# Reading an Interface: Questions on a Binder for a Cache Domain-Containing Protein

The target is a cache domain-containing protein from Aestuariivirga sp.

Target sequence: MIEVINRRRVMAIGAVATLAVAGFSLKAEAGTEDQAKAMVAKAIALYDEKGDAAFKVFGEGKASGFLEGDVYIVVQSRGPEGKVLAHAANAKLDGVMLDTIADPSGKKFGTLMSAEATEAGGWFDYEWPDPSTGKLGDKKSWAVLHKDLVFIAGFYVH

Starting binder sequence: MTKDELLAEIAKLADDAEDFMNFFILFNAKQKKKTGKEIPGMKQLTRKGLKEVLAFVKEVKAAE

A model of the two together, with the target as the first chain:
């Protein structure tokens, strides 16, 4: 058994990694900031290609690659009637108004991200169910404003 | 019952943490529609508030 795992660190050190290292092996681990950002970028690219038809694909979650481990996409609208448009881990939230969703402490993180997300992106912290464990976890989410929607993916701090 | 015991009873009715949080979201939506007021976050609810959530969840599960 060859120690292929050592090659993952080349990409984490941050210079240009070769394709032969296949930094893709790193993607099998618990979620990271880079994975959250990559998930959002992938979702935005699909949305730019397909428009609202992308929401169905996001909702397929694991089958479509928009839920990977503890990293998954959420897309929401903005404004006083802001709502979840697609949730890759929990389709029961699709269409739910953001102002009825809060973490255990009462933090309305969706409303906050709707108000504060920028095109450059930003990080938000809250407690939320972790689909990889089935338990509440501390989620760190990357949120990007794009075409008046907020694209969100995060990971759980262990 | 303490608040922790009430939370544990509610958690026993949930399939996972997602289902557990859905109970509070659905109850909040119902209360907001009925009274015009949102409920506090889960950690801020009183024992009376948690008893109301538990009763709601039992009704939802019985209707399934």
């Amino acid at each position: 058994m060859i120690e292929v795992i050592n090659r993952r660190r080349v990409m984490a050190i941050g210079a240009v990694a070769t394709l032969a290292v296949a930094g893709f092996s790193l993607k099998a681990e618990a979620g990271t900031e880079d994975q959250a950002k990559a998930m959002v970028a992938k979702a935005i690219a699909l949305y730019d290609e397909k428009g609202d038809a992308a929401f169905k694909v996001f909702g397929e979650g694991k089958a479509s690659g928009f839920l990977e481990g503890d990293v998954y996409i959420v897309v929401q609208s903005r404004g006083p009637e802001g709502k979840v448009l697609a949730h890759a881990a929990n389709a029961k939230l699709d269409g739910v108004m953001l102002d009825t969703i809060a973490d255990p402490s009462g933090k309305k993180f969706g409303t906050l991200m709707s108000a504060e997300a920028t095109e450059a992106g930003g990080w938000f912290d809250y407690e939320w169910p972790d689909p990889s464990t089935g338990k509440l976890g501390d989620k760190k989410s990357w949120a990007v404003l794009h075409k008046d929607l907020v694209f969100i993916a995060g990971f759980y701090v262990h | 019952m303490t608040k922790d015991e009430l939370l544990a009873e509610i958690a026993k009715l949930a399939d996972d943490a997602e289902d557990f949080m859905n109970f509070f979201i659905l109850f909040n939506a119902k209360q907001k529609k009925k009274t015009g007021k949102e409920i506090p976050g889960m950690k801020q609810l009183t024992r009376k508030g948690l008893k109301e959530v538990l009763a709601f969840v039992k009704e939802v599960k019985a209707a399934e």

Every structure and outcome here is computed, resting on a model's own scoring of the interface, and none has been measured.

## Helix 2 and the Loop After It

Q: The starting binder is the first working design, and the model cannot place it on the target with any confidence, so its contacts are unknown. A candidate puts tyrosine in place of Ile25, in the binder's helix 2, and asparagine in place of Met42, in the loop beyond. Does it help?

A: It comes out behind in the prediction, and the working design stays as it was. The candidate has no trustworthy pose either, so contacts cannot explain the result. Both substitutions add polarity to oily positions, which may be part of it.

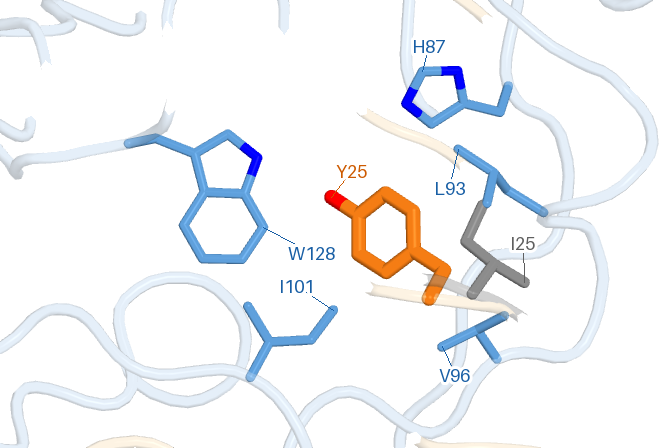
Tyrosine (orange) in place of Ile25 (gray), with the old binder laid onto the new pose and target residues including Leu93, Ile101 and Trp128 in blue. Here and below, any dashes link polar atoms that lie close in one sampled model; a bond that most other predictions lack is treated as absent in the text.

Q: Asparagine in place of Met42 returns, now with glutamate in place of Lys43, its loop neighbor. The old contacts are still unknown. What does reversing a charge do here?

A: This is a poorer predicted binder, and neither substitution is kept. No reliable pose appears, so the cause stays open. Losing lysine's positive charge is one possible reason, though the change at 42 could matter as much.

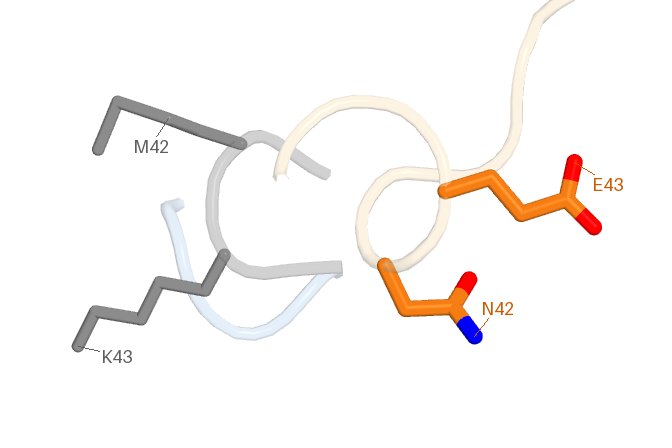
Asparagine in place of Met42 and glutamate in place of Lys43, with the old binder laid onto the new pose and no target residue close enough to be drawn.

Q: Next, glutamine replaces Asn22 in helix 2 and leucine replaces Lys43 in the loop, again with no known contacts to go on. Is an oily residue at 43 any better than an acidic one?

A: The pair is expected to hurt, so the working design is unchanged. With no dependable pose, the contacts are silent. Leucine, like glutamate, lacks lysine's positive charge, which may count against it, but the longer side chain at 22 is not ruled out.

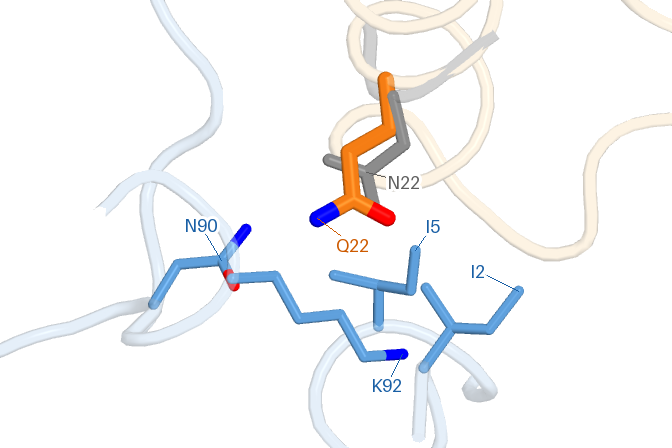
Glutamine in place of Asn22, with the old binder laid onto the new pose and the target's Asn90 and Lys92 among the residues drawn.

## Along Helix 2

Q: Two neighbors near the start of helix 2 change together: glycine in place of Ala17 and tyrosine in place of Glu18. What they touched before is unknown. Which way does the prediction move?

A: It hardly moves. The candidate is level with the working design, which is therefore retained. There is still no confident placement, and nothing shows whether the two substitutions do little or offset each other.

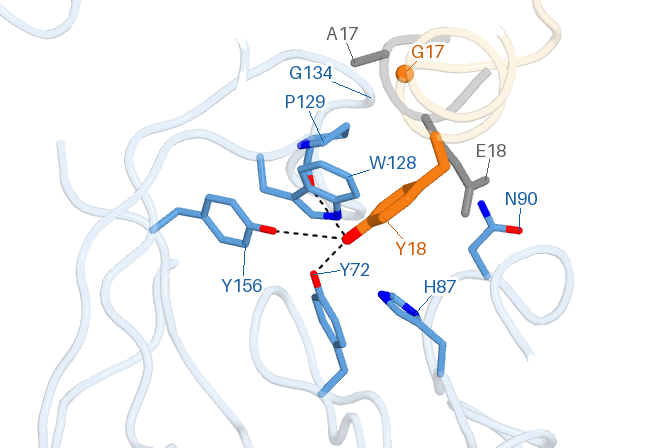
Glycine in place of Ala17 and tyrosine in place of Glu18, near target residues including Asn90, Trp128, Pro129 and Gly134.

Q: Farther along helix 2, aspartate replaces Asn22 and phenylalanine replaces Ile25, both at positions with no known contacts. Would a negative charge and a larger ring be welcome?

A: The modelled interaction gets weaker, and the pair is dropped. The pose remains uncertain. Phenylalanine is bulkier than isoleucine and may fit less well, but the new charge at 22 could equally be at fault.

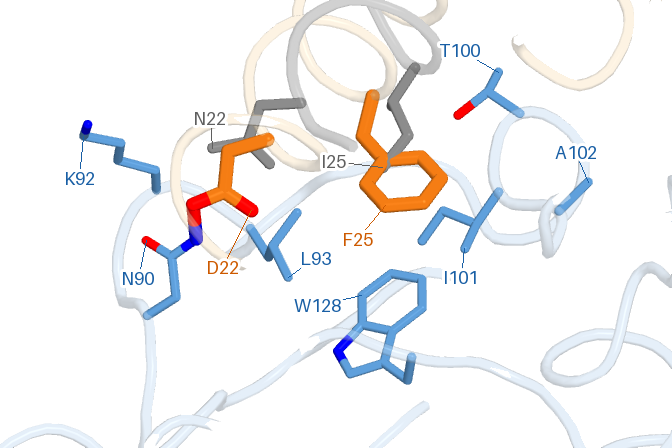
Aspartate in place of Asn22 and phenylalanine in place of Ile25, with the target's Lys92, Leu93, Ile101 and Trp128 among the residues drawn.

Q: A candidate carries aspartate in place of Glu18 and proline in place of Lys32, both in helix 2, plus asparagine in place of Gly41 in the loop. Contacts are again unknown. What should a reader expect of proline?

A: The trio comes out behind, and the working design stands. No contacts can be read. Proline tends to disrupt helices, so the change at 32 is a reasonable suspect, but not a proven one.

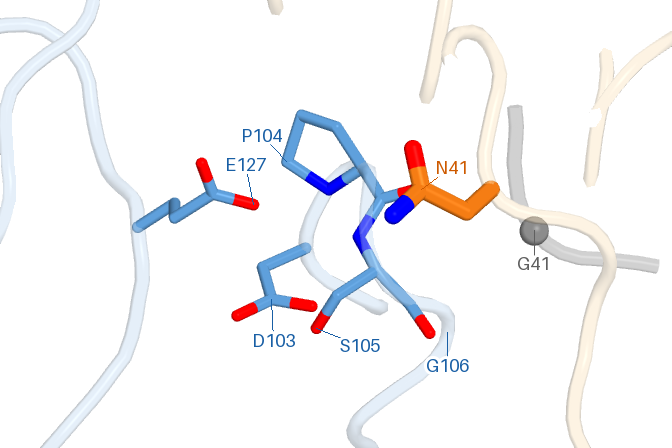
Asparagine in place of Gly41, near the target's Pro104, Ser105 and Gly106.

Q: Now two milder substitutions: isoleucine in place of Met21 in helix 2, and arginine in place of Lys43 in the loop. Neither old residue has a known contact. Does keeping the character of each side chain keep the prediction?

A: Yes, the result is essentially unchanged, and the working design is not replaced. The pose is still unclear. Both substitutions preserve the general chemistry, oily for oily and positive for positive, which may be why little shifts.

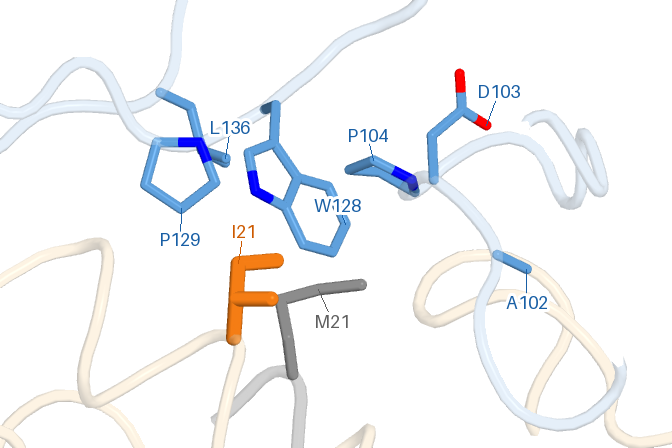
Isoleucine in place of Met21, near target residues including Pro104, Trp128, Pro129 and Leu136.

## Position 18 and Its Partners

Q: Glutamine replaces Glu18 in helix 2, and leucine replaces Glu38 in the loop. The glutamates' contacts are unknown, but both carry a negative charge. What happens when both charges go?

A: The candidate is a far better predicted binder, and both substitutions carry forward into a new working design. The model now commits to a pose. Gln18 lies against the target's Asn90 and Pro129, while Leu38 rests on Asp99 and Thr100. Removing a negative charge near the acidic Asp99 probably helps, although the two changes were never tested apart.

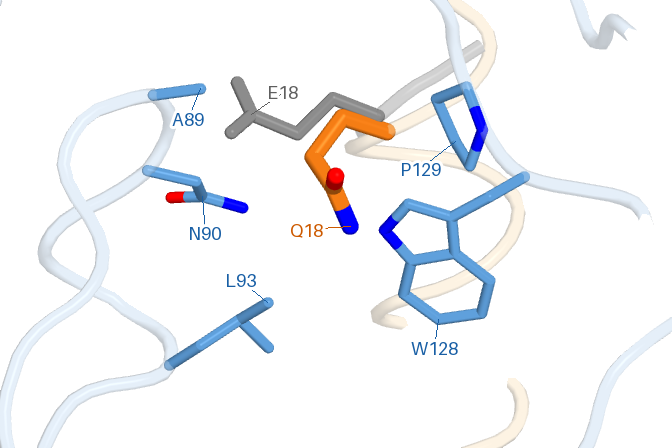
Glutamine in place of Glu18, near the target's Asn90, Trp128 and Pro129.

Q: In the working design, Gln18 touches Asn90 and Pro129, Met21 in the same helix nestles among Pro104, Trp128, Pro129 and Leu136, and the loop's Gln44 hydrogen-bonds to the backbone of Ser105. A candidate swaps in tyrosine for Gln18, threonine for Met21 and glutamate for Gln44. Can the interface absorb all three?

A: The prediction falls a long way, and the working design is kept. The confident pose is gone, so no new contacts can be listed. Threonine is smaller and less oily than methionine, which may leave that pocket poorly filled, but the blame cannot be divided.

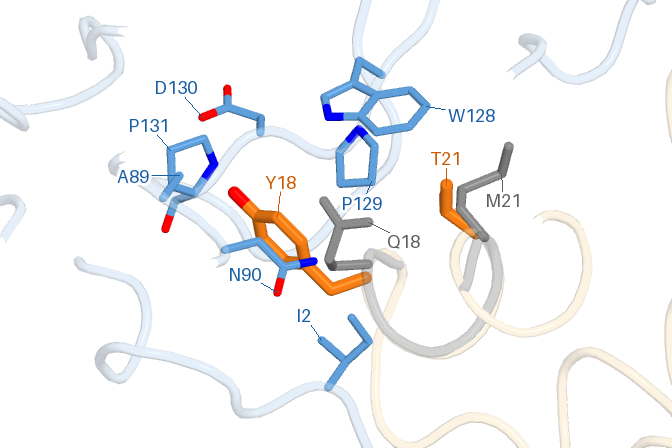
Tyrosine in place of Gln18 and threonine in place of Met21, near target residues including Asn90, Trp128 and Pro129.

Q: Asp16, in the loop before helix 2, just grazes Gly134. Ile25 in the helix sits against Ile101, and Lys43 in the later loop both touches Pro104 and shares a backbone-to-backbone hydrogen bond with it. What if they become glutamate, phenylalanine and serine?

A: This candidate is expected to bind much more weakly, and nothing is carried over. Its pose cannot be trusted. The larger ring at 25 may crowd its surroundings, in keeping with the earlier phenylalanine candidate, but here too it has company.

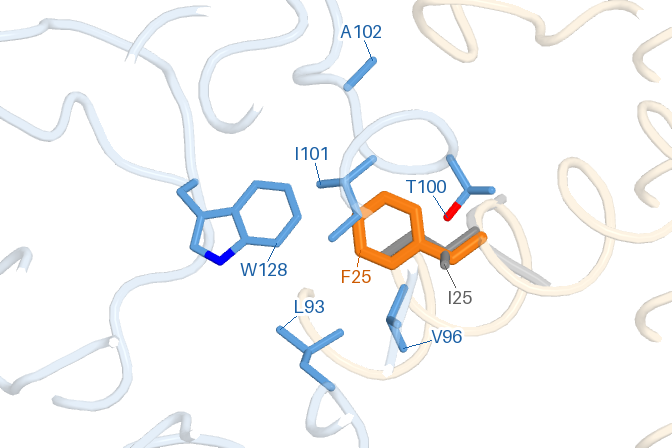
Phenylalanine in place of Ile25, with the variant laid onto the earlier design's pose and the target's Leu93, Ile101 and Trp128 among the residues drawn.

## The Loop at Position 38

Q: Leu38 covers Asp99 and Thr100 from its loop, while Asp16 only skims Gly134. A candidate places phenylalanine at 38 and glutamate at 16. Is a bigger oily side chain an upgrade?

A: It is a much poorer predicted binder, and the working design remains. Phe38 still meets Asp99 but trades Thr100 for Lys108, and Glu16 has no lasting contact. Gln44 gains a touch on Ser105. Phenylalanine's size may shift the contact away from Thr100, though the change at 16 clouds the verdict.

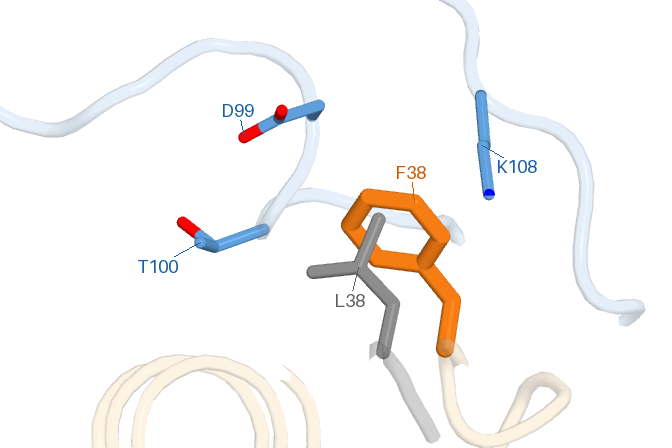
Phenylalanine in place of Leu38, near the target's Asp99, Thr100 and Lys108.

Q: Now the side chain at 38 disappears, with glycine in place of Leu38, and proline replaces Met42, which rests against Pro104 in the same loop. What is the cost of losing leucine's contacts with Asp99 and Thr100?

A: The modelled interaction gets far weaker, so both substitutions are discarded. Gly38 touches nothing steadily, while Pro42 keeps its contact with Pro104. New contacts by Gln18 with the backbone of Ala89, Ile25 with Leu93 and Gln44 with Ser105 do not make up the difference. Glycine has no side chain to cover the target, a likely part of the loss.

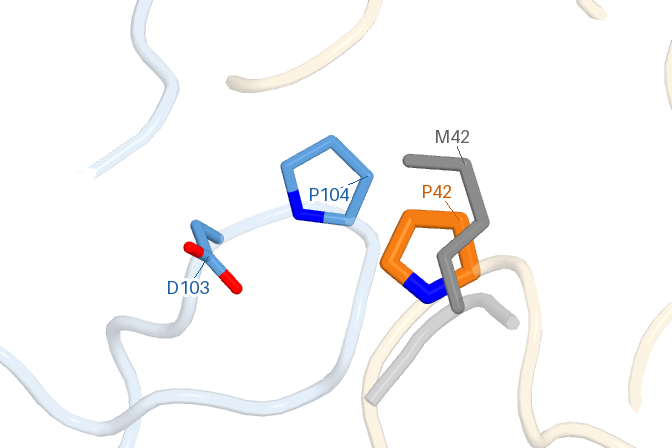
Proline in place of Met42, near the target's Asp103 and Pro104.

## Both Ends of the Contact Surface

Q: Ala17 touches Pro129, Lys135 and Leu136 and shares a backbone-to-backbone hydrogen bond with Gly134. Next to it, Gln18 meets Asn90 and Pro129, and in the loop Gln44 hydrogen-bonds to the backbone of Ser105. What if glutamate takes all three places?

A: The candidate lands far behind in the prediction and is not adopted. No confident pose survives. Glutamate is larger than alanine and charged, so it may sit badly beside Pro129 and Leu136, but three changes at once leave the cause shared.

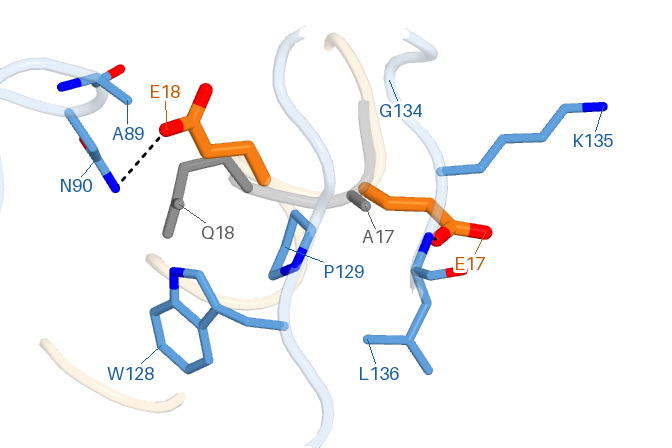
Glutamate in place of Ala17 and of Gln18, near target residues including Asn90, Pro129, Gly134 and Lys135.

Q: In helix 2, Phe20 has no steady contact and Ala29 only brushes Thr100. In the loop, Met42 lies against Pro104. A candidate brings tyrosine to 20, valine to 29 and isoleucine to 42. Do these modest changes matter?

A: They matter a great deal: the candidate is a far better predicted binder, and all three substitutions join the working design. Val29 now sits firmly against Thr100, and Ile42 adds a backbone-to-backbone hydrogen bond to its contact with Pro104. Tyr20 still touches nothing steadily. Elsewhere, Asp16 settles on Gly134, Gln18 hydrogen-bonds to the backbone of Ala89, and Ile25 reaches Leu93. Valine's extra bulk over alanine plausibly helps at Thr100, but the trio's shares are not separated.

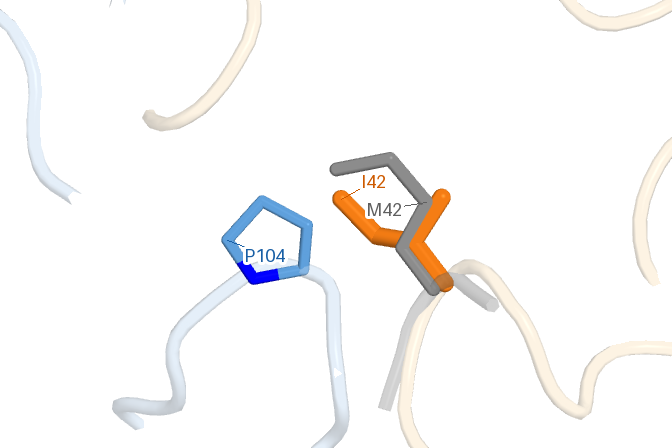
Isoleucine in place of Met42, near the target's Pro104.

## Helix 1 and the Far Side of Helix 2

Q: Ala11 in helix 1, Ala14 in the loop after it and Phe23 in helix 2 make no steady contact with the target. They become arginine, serine and leucine. Should the prediction notice?

A: Barely, if at all: the candidate matches the working design, which stays in place. None of the new residues finds a steady contact. Small changes elsewhere, with Asn22 reaching Lys92 and Gln44 reaching Ser105 while Gln18 loses its hydrogen bond and Met21 leaves Asp103, add up to little. Positions away from the target probably have less influence on it.

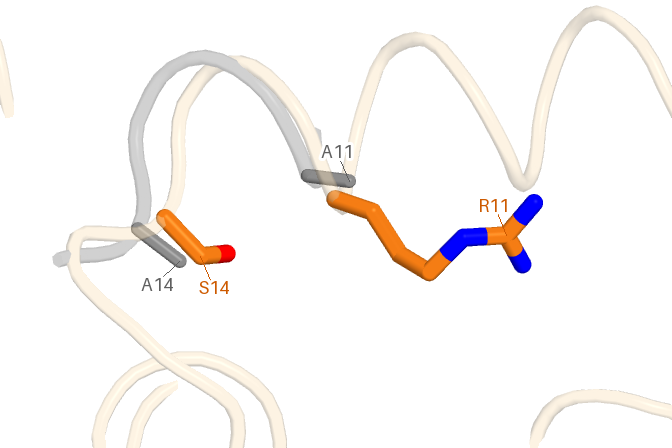
Arginine in place of Ala11 and serine in place of Ala14, with no target residue close enough to be drawn.

## The Loop and the Thr100 Patch

Q: Phenylalanine is tried again in place of Leu38, which covers Asp99 and Thr100. This time its partner is glutamate in place of Gln44, the loop residue hydrogen-bonded to the backbone of Ser105. Does the new pairing change the answer?

A: The prediction drops sharply, and the working design holds. Phe38 touches only Lys108, and Glu44 merely skims Ser105 and Gly106, without the hydrogen bond. Exchanging a neutral amide for a negative charge may account for that lost bond, but not necessarily for the whole decline.

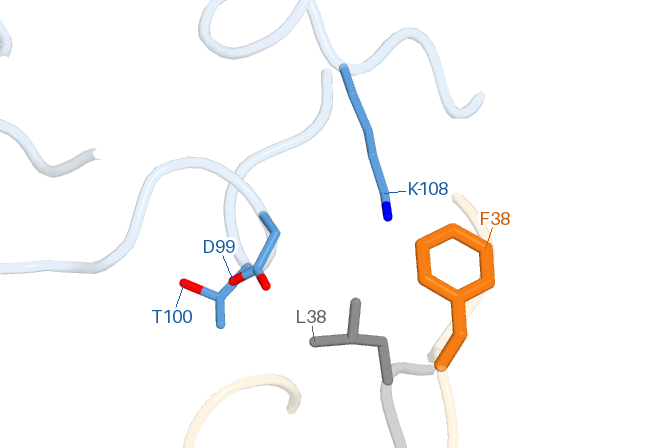
Phenylalanine in place of Leu38, near the target's Asp99, Thr100 and Lys108.

Q: Three helix 2 residues change: serine for Asp19, which grazes Lys92; valine for Asn28, which touches Thr100 and hydrogen-bonds to its backbone; and tryptophan for Val29, also against Thr100. Can more oily surface replace a hydrogen bond?

A: The candidate is a poorer predicted binder, and the working design is unaltered. Val28 keeps the touch but not the hydrogen bond, Trp29 only skims Thr100, and Ser19 makes no steady contact. Tyr20 gains Leu136 and Gln44 gains Ser105, while Gln18 loses its hydrogen bond and Pro129, and Met21 loses Asp103. Valine's side chain cannot hydrogen-bond, a likely contributor.

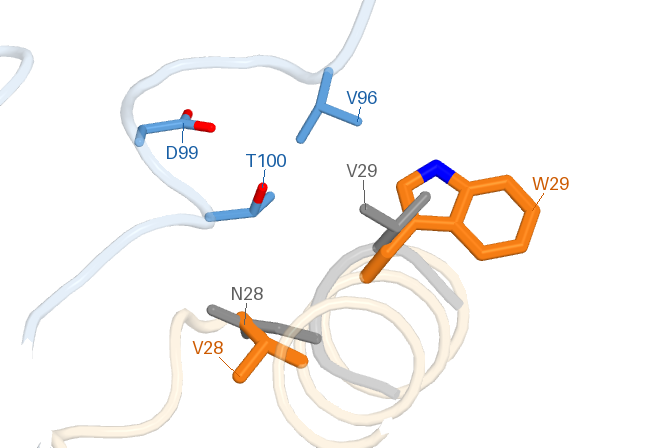
Valine in place of Asn28 and tryptophan in place of Val29, near the target's Val96, Asp99 and Thr100.

## Helix 2 Against the Strands, and the Loop Again

Q: Proline replaces Ala17, with its contacts to Pro129, Lys135 and Leu136 and its backbone hydrogen bond to Gly134. Phenylalanine replaces Met21, which meets Asp103, Pro104, Pro129 and Leu136, and histidine replaces Gln44, hydrogen-bonded to the backbone of Ser105. Which contacts last?

A: Too few, it seems, as the modelled interaction gets much weaker and no substitution is kept. Pro17 touches only Gly134, without the hydrogen bond, and Phe21 keeps Pro129 and Leu136 alone. His44 holds its hydrogen bond and adds contact with Ser105, and Asp19 forms a salt bridge with Lys92, but Asp16 lets go of Gly134. Proline's rigid ring may explain the lost backbone bond.

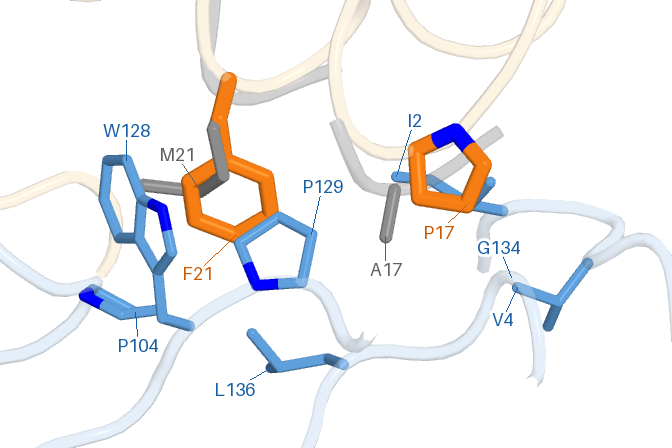
Proline in place of Ala17 and phenylalanine in place of Met21, near target residues including Pro104, Pro129, Gly134 and Leu136.

Q: Histidine replaces Asn28, which touches Thr100 and hydrogen-bonds to its backbone, and arginine replaces Gly41, a loop residue grazing Pro104 and Gly106. Does arginine's reach pay off?

A: The candidate comes out far behind, and the working design is retained. Arg41 does gain contact with Ser105 and Gly106, and Asn22 with Lys92. But His28 only skims Thr100, Ile42 comes off Pro104, Lys43 loses its backbone hydrogen bond there, and Met21 leaves Asp103. Arginine's bulk in place of glycine may disturb the loop, though histidine shares the suspicion.

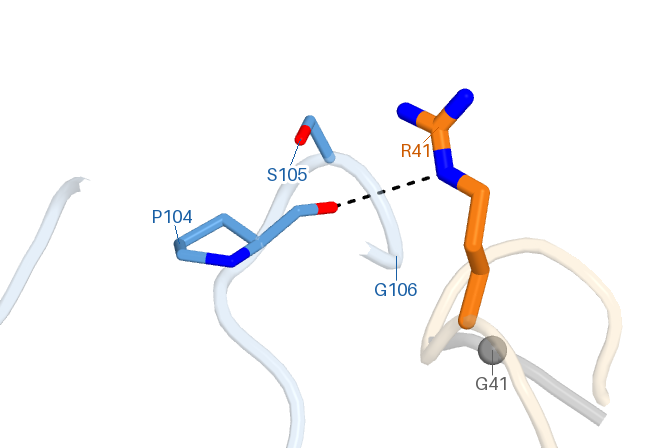
Arginine in place of Gly41, with the old binder laid onto the new pose, near the target's Pro104, Ser105 and Gly106.

## The Design That Stands

The overall best is the working design with glutamine at 18, tyrosine at 20, valine at 29, leucine at 38 and isoleucine at 42. It is predicted to bind far better than the start, through a confidently modelled interface.

Final binder sequence: MTKDELLAEIAKLADDAQDYMNFFILFNVKQKKKTGKLIPGIKQLTRKGLKEVLAFVKEVKAAE

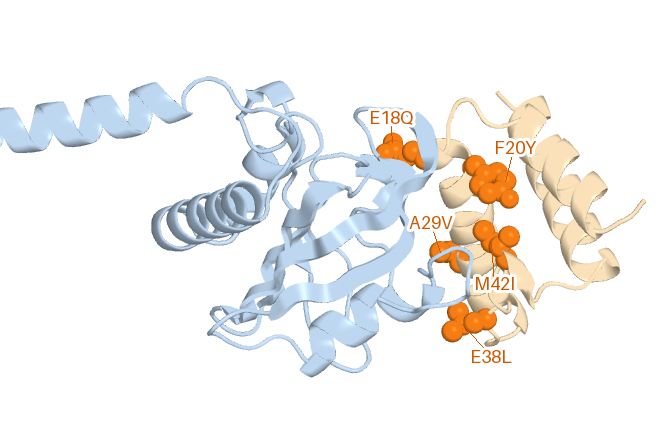
The whole final complex, with the target in pale blue, the binder in pale orange and the side chains that differ from the start as orange spheres.

## What This Target Wants from a Binder

The predictions favor a helix 2 that is small, oily and polar in the right places. Position 17 suits alanine, close to Pro129, Lys135 and Leu136; glutamate and proline there both belong to candidates that fall far behind. Position 18 favors a neutral glutamine beside Ala89, Asn90 and Pro129. Methionine at 21 and isoleucine at 25 fill the oily middle, and every candidate with an aromatic ring at 25 does worse. Asparagine at 22 hydrogen-bonds to Asn90, and asparagine at 28 serves Thr100, where valine and histidine both lose the hydrogen bond. Valine at 29 adds modest bulk, while Lys32 pairs its positive charge with Asp99.

In the loop, leucine at 38 fits Asp99 and Thr100 better than phenylalanine or glycine appears to. Glycine at 41 seems best left small. Isoleucine at 42 and lysine at 43 hold Pro104, and glutamine at 44 hydrogen-bonds to the backbone of Ser105.

What to avoid, on these predictions, is acid at 44, lost positive charge at 43, and oversized side chains at 25 and 38. Most of these substitutions were tested in company, so each lesson is a strong hint rather than an isolated result.